Editing a nanobody against a DUF3343 protein

The surface this nanobody covers belongs to a DUF3343 domain-containing protein from a Nitrospinota bacterium. It spans a helix, neighbouring strands and loops, where greasy leucine, valine and methionine side chains lie among arginines and acidic residues.

Target sequence: MSLCIAVFETTHETLRAEDFFRARDVKFRPVLKPRKIGSACRMALQFDCGEMEKALAAVGDGALSLMAFYRKDEDEWVKTYAR

Starting nanobody: QVQLVESGGGLAKPGGSLRLSCVATGTIRRMIIAGWYRQAPGKDRELVAEIAIGGSTRYADSVKGRFTISRDDAKNAVYLQMSDLKSEDTAVYYCNITALLADSPSYYAYDYWGQGTRVTVSS

A model of the two together, with the target as the first chain:
């Protein structure tokens, strides 16, 4: 199982995203955003990369201000989707 | 109104331990991020440790392996266990909590700071 995070523009949007992830049955965990990823938001939503299609659907449902999805590759975060 | 009550500071010898506590009063619905910052005389305030509601933690390099942050959501509390204390740990330590309130808009988080608790490490 691969580790992914969803990064939003703001903490407000991240908290809103939780409800839409939940509605699409995306299992997630709120986490501190990795320092290397620049944004105003201090949080990200961690999920299994196998849930990527559901996560994207959730983003669409809420018209959420997603910055990007990242996948953890060893000690690095690799951008796997951006709007 | 939310107030943060810090306790547990004081004098310690090098190699000693202290446990800081921070308890939020008032009606908090979700404590989103909680942490400890410190400020030594003549220096800028710096992050010591923080913990997100999901349990994810971050530590300053200078305290990694010696300090442990934890939270108790039932008590709206955050703790800092400080071990193997060094003279450079001498500072005023401030609790910081970002939280959703029971009677505020659903996704609007507020940021609160404690008044500070002094930690002095000297031989």
């Amino acid at each position: 199982m691969s580790l992914c995070i969803a990064v939003f523009e703001t903490t407000h949007e991240t908290l809103r995203a939780e409800d839409f992830f939940r509605a699409r049955d995306v299992k997630f965990r709120p986490v501190l955003k990795p320092r290397k990823i620049g944004s105003a938001c201090r949080m990200a939503l961690q999920f299994d990369c196998g849930e990527m299609e559901k996560a994207l659907a959730a983003v669409g449902d809420g018209a959420l201000s997603l910055m990007a999805f990242y996948r953890k590759d060893e000690d690095e975060w690799v951008k796997t989707y951006a709007r | 109104q939310v107030q943060l009550v810090e306790s547990g500071g004081g004098l310690a010898k090098p190699g000693g331990s202290l446990r800081l506590s921070c308890v939020a009063t008032g009606t908090i619905r979700r404590m989103i991020i909680a942490g400890w910052y410190r400020q030594a005389p003549g220096k800028d305030r710096e992050l010591v440790a923080e913990i997100a509601i999901g349990g994810s933690t971050r530590y300053a390099d200078s305290v990694k392996g010696r300090f442990t942050i934890s939270r108790d959501d039932a008590k709206n509390a955050v703790y800092l266990q400080m071990s193997d204390l060094k003279s450079e740990d001498t500072a005023v330590y401030y609790c910081n909590i970002t939280a959703l309130l029971a009677d505020s808009p659903s996704y609007y988080a507020y940021d609160y700071w404690g008044q500070g608790t002094r930690v002095t490490v000297s031989s």

The structures here are model-generated, and every effect on binding is computed from them rather than measured. Numbering runs sequentially along each chain, without an antibody scheme.

At the start, the binder's CDR1 loop bridges the target's helix and strands, CDR2 follows the target from Arg29 to Arg35, and CDR3 rests on the helix. Each candidate edits the incumbent, the best binder so far.

1. Is Glu50→Ser with Gly54→Tyr and Leu100→Glu a gain or a loss for binding? A large predicted loss. In CDR2, Glu50 forms a salt bridge with target Arg42, and Gly54's backbone hydrogen-bonds to target Arg29; CDR3's Leu100 only grazes target Leu15. The candidate cannot be placed reliably, so the cost of removing that bridge is only an inference.

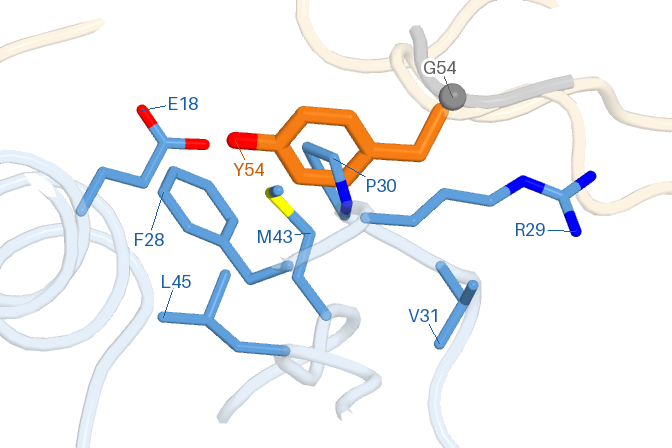
Gly54→Tyr laid onto the incumbent's pose near target Arg29, Pro30 and Val31, with the old side chain gray, the new orange and target residues blue. These views use one predicted model apiece and draw its polar contacts as dashes; a bond that most other predictions lack is treated as absent in the text.

2. Would Arg58→Asp, Leu100→Phe and Tyr107→Ser make the binder better? Probably not; it looks far worse in the model. CDR2's Arg58 lies against target Leu32 and Arg35, while CDR3's Tyr107 covers target His12, Leu15, Arg16 and Asp19. No dependable structure emerges, but little serine could hardly cover as much helix as that ring.

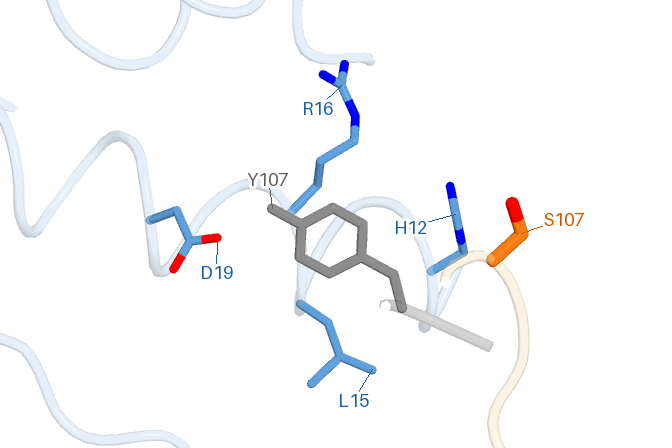
Tyr107→Ser laid onto the incumbent's pose beside target His12, Leu15, Arg16 and Asp19.

3. Is the candidate with Arg30→His, Gly54→Val and Arg58→Ser a stronger binder than the incumbent? No, it is predicted to be much weaker. Arg30 in CDR1 forms a salt bridge with target Glu18. Histidine, shorter and mostly neutral, is probably a poor substitute, although the new contacts are too uncertain to check.

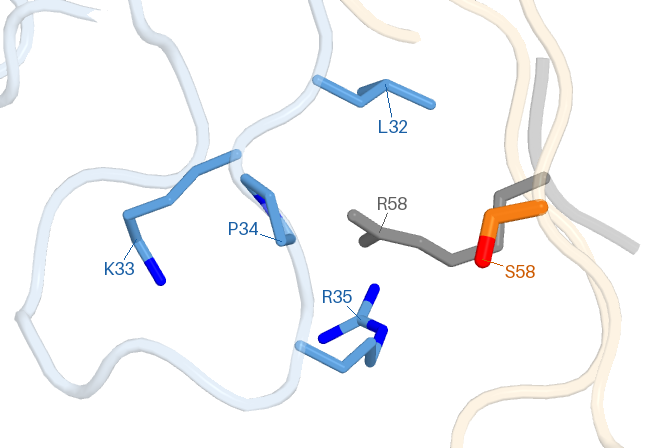
Arg58→Ser beside target Leu32, Lys33, Pro34 and Arg35.

4. Would Ile32→Pro, Gly55→Asn and Ser56→Gly give stronger or weaker binding? Weaker, the model suggests. CDR1's Ile32 nestles against target Leu15 and Met43. In CDR2, Gly55 skims target Arg29, and Ser56 touches target Val31 and hydrogen-bonds to the Leu32 backbone. The new pose is unresolved; proline and glycine may unsettle these loops while removing useful side chains.

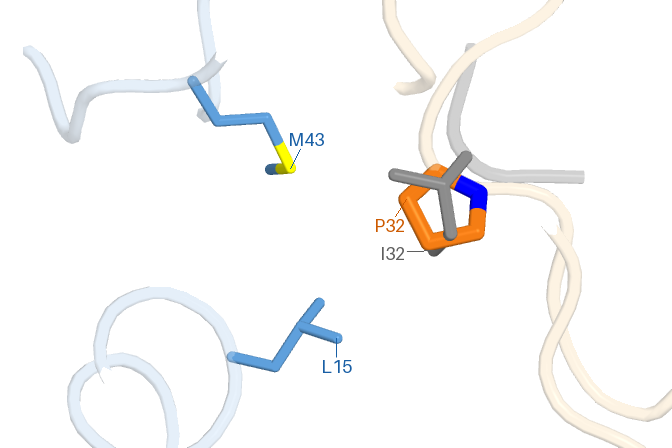
Ile32→Pro beside target Leu15 and Met43.

5. Do Leu100→Ile, Tyr107→Phe and Asp111→Gly add up to a gain or a loss? A loss, by prediction. All sit in CDR3, where Leu100 and Asp111 make only glancing contact. Phenylalanine keeps Tyr107's ring but lacks its hydroxyl, which may cost the hydrogen bond to target Asp19. No reliable pose confirms this.

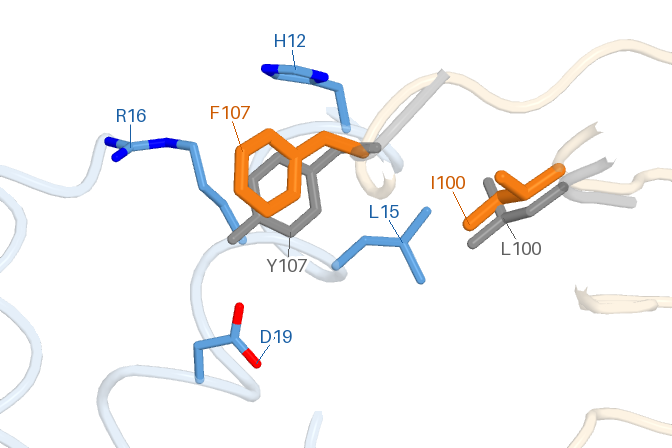
Tyr107→Phe and Leu100→Ile beside target His12, Leu15, Arg16 and Asp19.

6. Would Ile53→Ser and Ser56→Asp improve the binder? Probably, yes, by a large computed margin. Asp56 keeps the hydrogen bond to the target's Leu32 backbone and now presses on Leu32 as well as Val31. An acid may also suit this arginine-flanked strand. Ser53 largely gives up target Pro30, and binder Ile33 loses target Met43, so the contacts explain the gain only partly. Both edits carry forward.

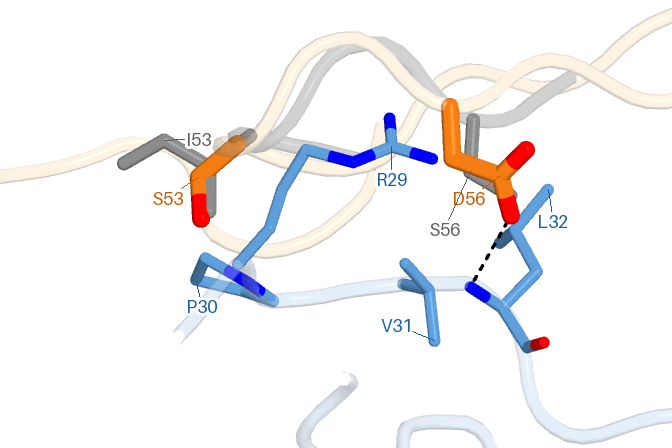
Ser56→Asp and Ile53→Ser along target Arg29 to Leu32.

7. Does the candidate with Ile33→Gln and Asp56→Val bind more strongly than the new incumbent? No, far more weakly, the model predicts. CDR1's Ile33 sits against target Leu32 and Arg42. Polar glutamine may fit poorly there, and valine's side chain cannot hydrogen-bond as aspartate's can. With no trustworthy pose, both explanations are tentative.

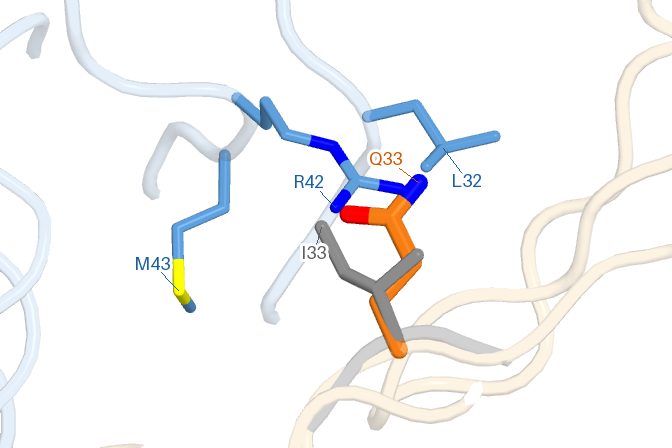
Ile33→Gln laid onto the incumbent's pose near target Leu32, Arg42 and Met43.

8. Would Arg30→Glu with Thr57→Tyr be stronger or weaker? Much weaker, as modelled. The salt bridge to target Glu18 disappears, and Glu30 finds no lasting partner. Position 57 merely brushes target Leu32 either way, so the charge reversal is the likelier cause. A hydrogen bond gained between binder Tyr107's backbone and target His12 does not compensate.

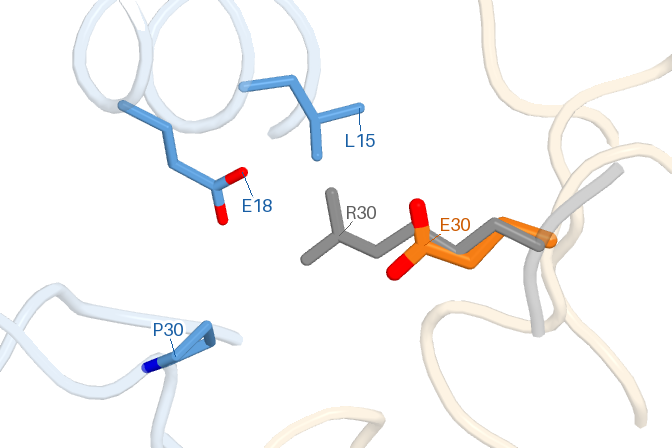
Arg30→Glu near target Leu15, Glu18 and Pro30.

9. Is Ile33→Pro with Gly54→Ile and Asp56→Glu a gain or a loss? A heavy loss, the calculation says. All three original residues engage the target strand, with Gly54 now bonding backbone to backbone with target Pro30. The candidate's placement is uncertain, but proline could distort CDR1, and the longer glutamate could overshoot aspartate's spot.

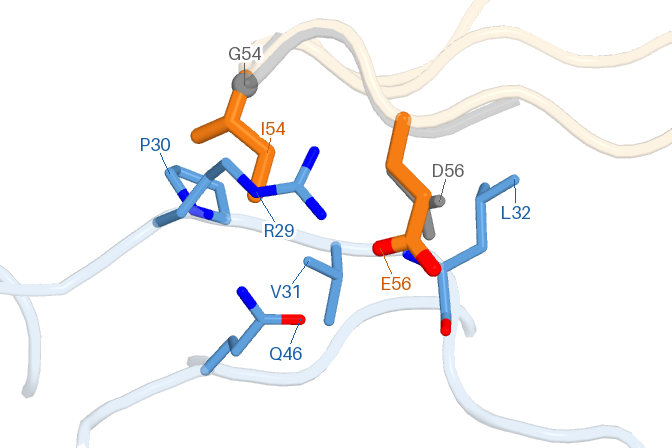
Asp56→Glu and Gly54→Ile laid onto the incumbent's pose along target Arg29 to Leu32.

10. Would Ala52→Met, Gly54→Lys and Thr98→Asp make a better binder? Probably not; the prediction is far worse. Small Ala52 tucks against target Val31 and Leu32, and CDR3's Thr98 hydrogen-bonds to target Arg42. Methionine may crowd the strand, and lysine would bring positive charge near target Arg29, though the model settles on no clear arrangement.

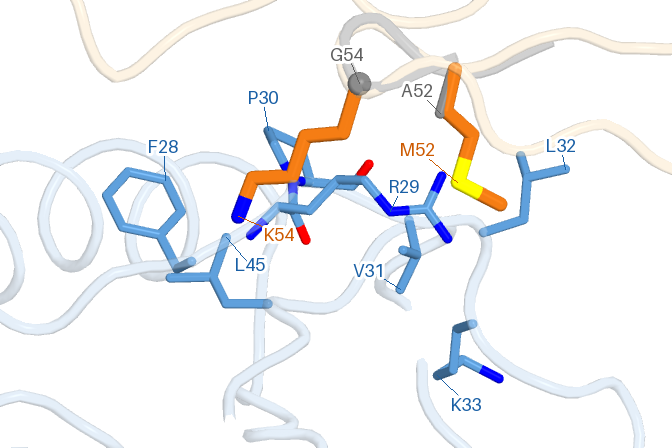
Ala52→Met and Gly54→Lys laid onto the incumbent's pose along target Phe28 to Lys33.

11. Is the candidate with Gly54→Tyr, Arg58→Asn and Thr98→Leu stronger than the incumbent? Yes, it is predicted to be stronger. Tyr54 lies across target Arg29 and Pro30, and binder Ile33 regains target Met43. Asn58 gives up packing and a hydrogen bond to the target's Lys33 backbone, but may relieve repulsion from target Arg35. Leu98 drops the hydrogen bond to target Arg42. All three edits are kept. Tyr54 also appears in the losing first candidate, so an edit's companions matter.

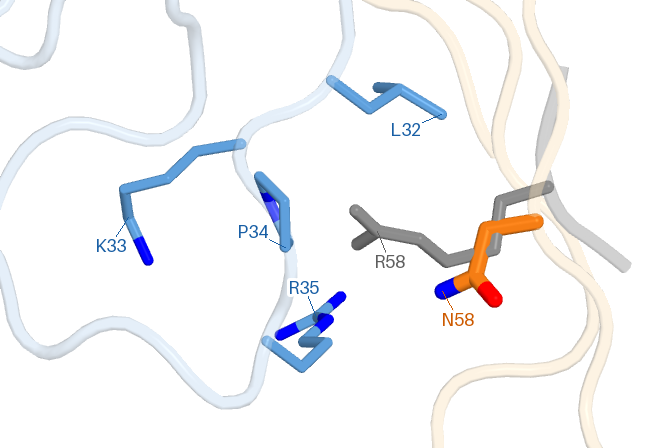
Arg58→Asn beside target Leu32, Lys33, Pro34 and Arg35.

12. Would Ile33→Phe, Asp56→Ser and Tyr107→Gly strengthen or weaken binding? Weaken it greatly, by prediction. Ile33 fits among target Leu32, Arg42 and Met43, where phenylalanine may be too bulky. Serine undoes an earlier edit, and glycine strips away the ring covering the target helix. No credible pose is available to separate these effects.

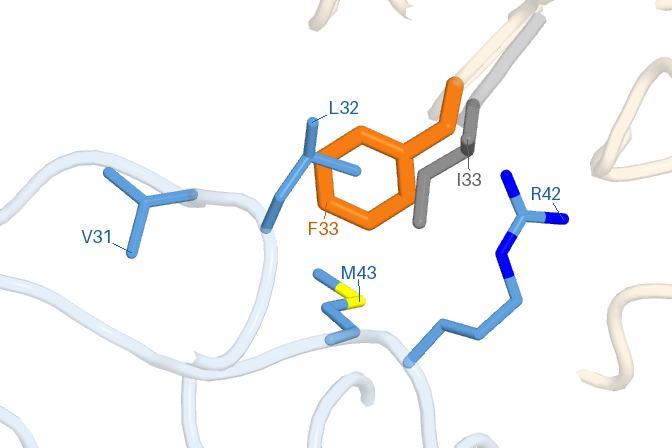
Ile33→Phe among target Val31, Leu32, Arg42 and Met43.

13. Is Tyr54→Val with Asp56→Thr a gain or a loss? A modelled loss. Val54 scarcely reaches target Arg29 and leaves Pro30 uncovered. Thr56 retains target Val31 but loses both the packing and the hydrogen bond at Leu32. These branched side chains seem to follow the strand less closely.

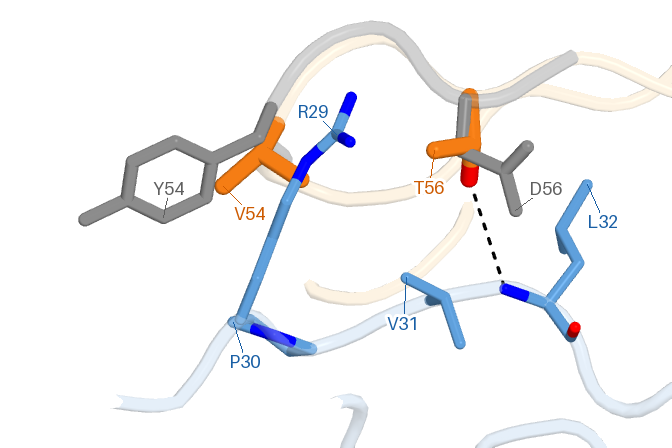
Asp56→Thr and Tyr54→Val along target Arg29 to Leu32.

14. Would Leu100→Ile, Ser106→Pro and Tyr107→His improve the binder? Probably, yes; it comes out better in the model. His107 still leans on target Leu15 and Arg16 and hydrogen-bonds to Asp19, which the phenylalanine ring in candidate 5 cannot do. It trades packing against target His12 for a hydrogen bond through its own backbone. Ile100 keeps contact with target Leu15, while Pro106 stays largely clear of the target and may stiffen CDR3. All three join the incumbent.

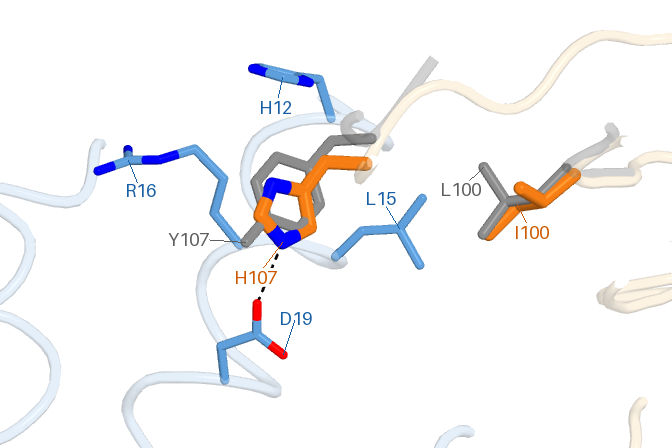
Tyr107→His and Leu100→Ile beside target His12, Leu15, Arg16 and Asp19.

15. Do Arg30→Lys, Ile51→Leu and Asp56→Gln yield a stronger binder than the incumbent? No, a much weaker one is predicted. Lysine keeps the positive charge yet loses the bridge to target Glu18. Gln56 holds target Leu32 but releases Val31, and Leu51 drops a marginal contact. Binder Ile32 and Ile33 lose target Met43, and binder Ala52 loses target Val31, suggesting a wider loosening despite new contacts from binder Tyr54 to that valine.

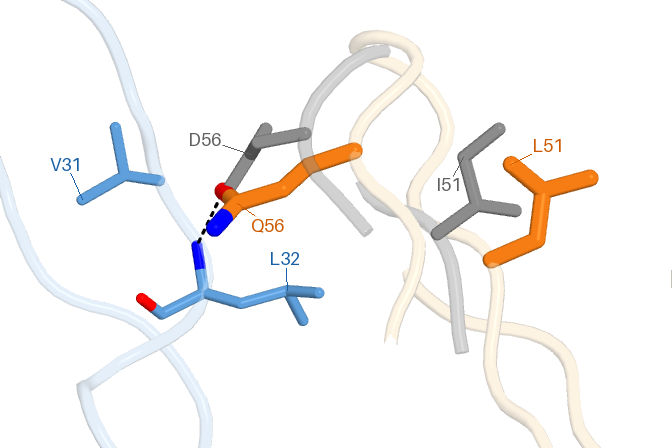
Asp56→Gln and Ile51→Leu beside target Val31 and Leu32.

16. Would the candidate with Arg30→Tyr, Pro106→Leu and Tyr108→His be stronger or weaker? Far weaker, the model suggests. Neutral Tyr30 cannot replace the salt bridge to target Glu18. In CDR3, Tyr108 rests on target His12, which His108 and Leu106 only skim. Packing on target Met43 and Val31 also thins, so the damage appears widespread.

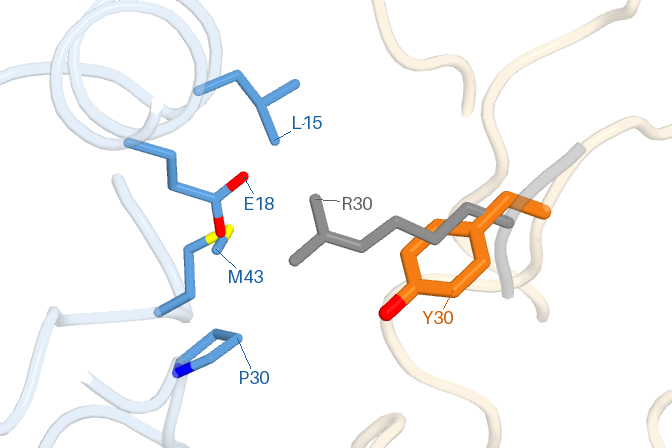
Arg30→Tyr near target Leu15, Glu18, Pro30 and Met43.

17. Are Arg30→Met, Asp56→Val and Pro106→Lys a gain or a loss? A large computed loss. Methionine is long but uncharged, and the bridge to target Glu18 vanishes. Val56 touches target Leu32 without the hydrogen bond, and Lys106 finds no stable partner. Contacts with target Arg29, Val31 and Met43 also recede, plausibly because those polar anchors are gone.

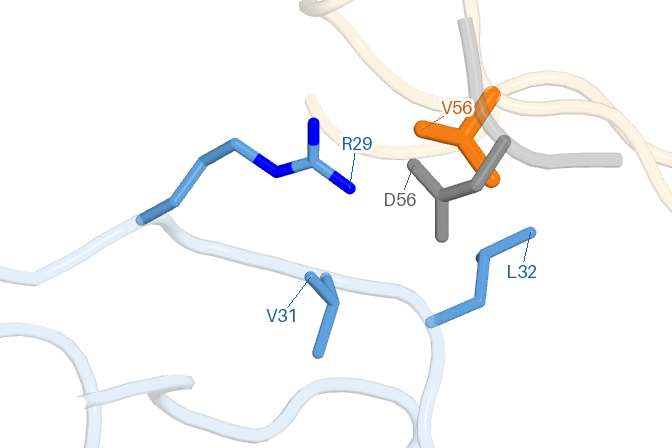
Asp56→Val beside target Arg29, Val31 and Leu32.

The best design overall is candidate 14, predicted to bind far better than the start. It carries Ile53→Ser, Gly54→Tyr, Ser56→Asp, Arg58→Asn, Thr98→Leu, Leu100→Ile, Ser106→Pro and Tyr107→His.

Final sequence: QVQLVESGGGLAKPGGSLRLSCVATGTIRRMIIAGWYRQAPGKDRELVAEIASYGDTNYADSVKGRFTISRDDAKNAVYLQMSDLKSEDTAVYYCNILAILADSPPHYAYDYWGQGTRVTVSS

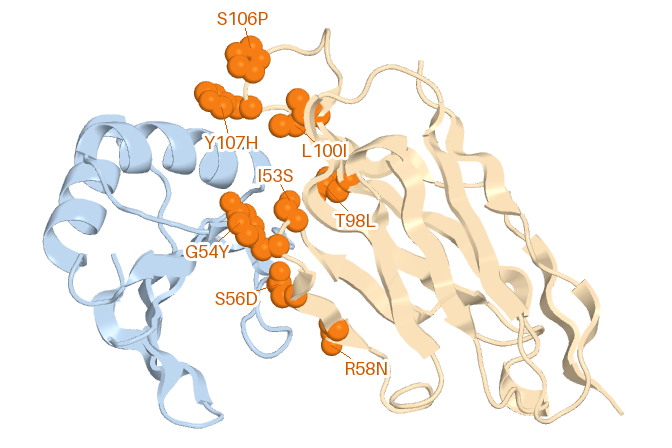
The final complex, with the target pale blue, the binder pale orange and side chains that differ from the start as orange spheres.

What does this target want? Every candidate combines edits, so preferences at single positions are inferences. Against the helix, the predictions favor binder Arg30 paired with target Glu18, a hydrogen-bonding ring at 107 facing target Asp19, aliphatic side chains at 32 and 100 on target Leu15, and Tyr108 on target His12.

Along the strands, they favor binder Ile33 and a small Ala52 around target Leu32, Tyr54 over target Arg29 and Pro30, and Asp56 bonded to the target backbone. Acids complement the target's arginines: binder Glu50 pairs with Arg35 and Arg42, and binder Asp111 with Arg42.

The predictions argue against replacing binder Arg30, even with lysine, swapping Ile33 or Asp56, putting proline at 32 or 33, or removing the ring at 107.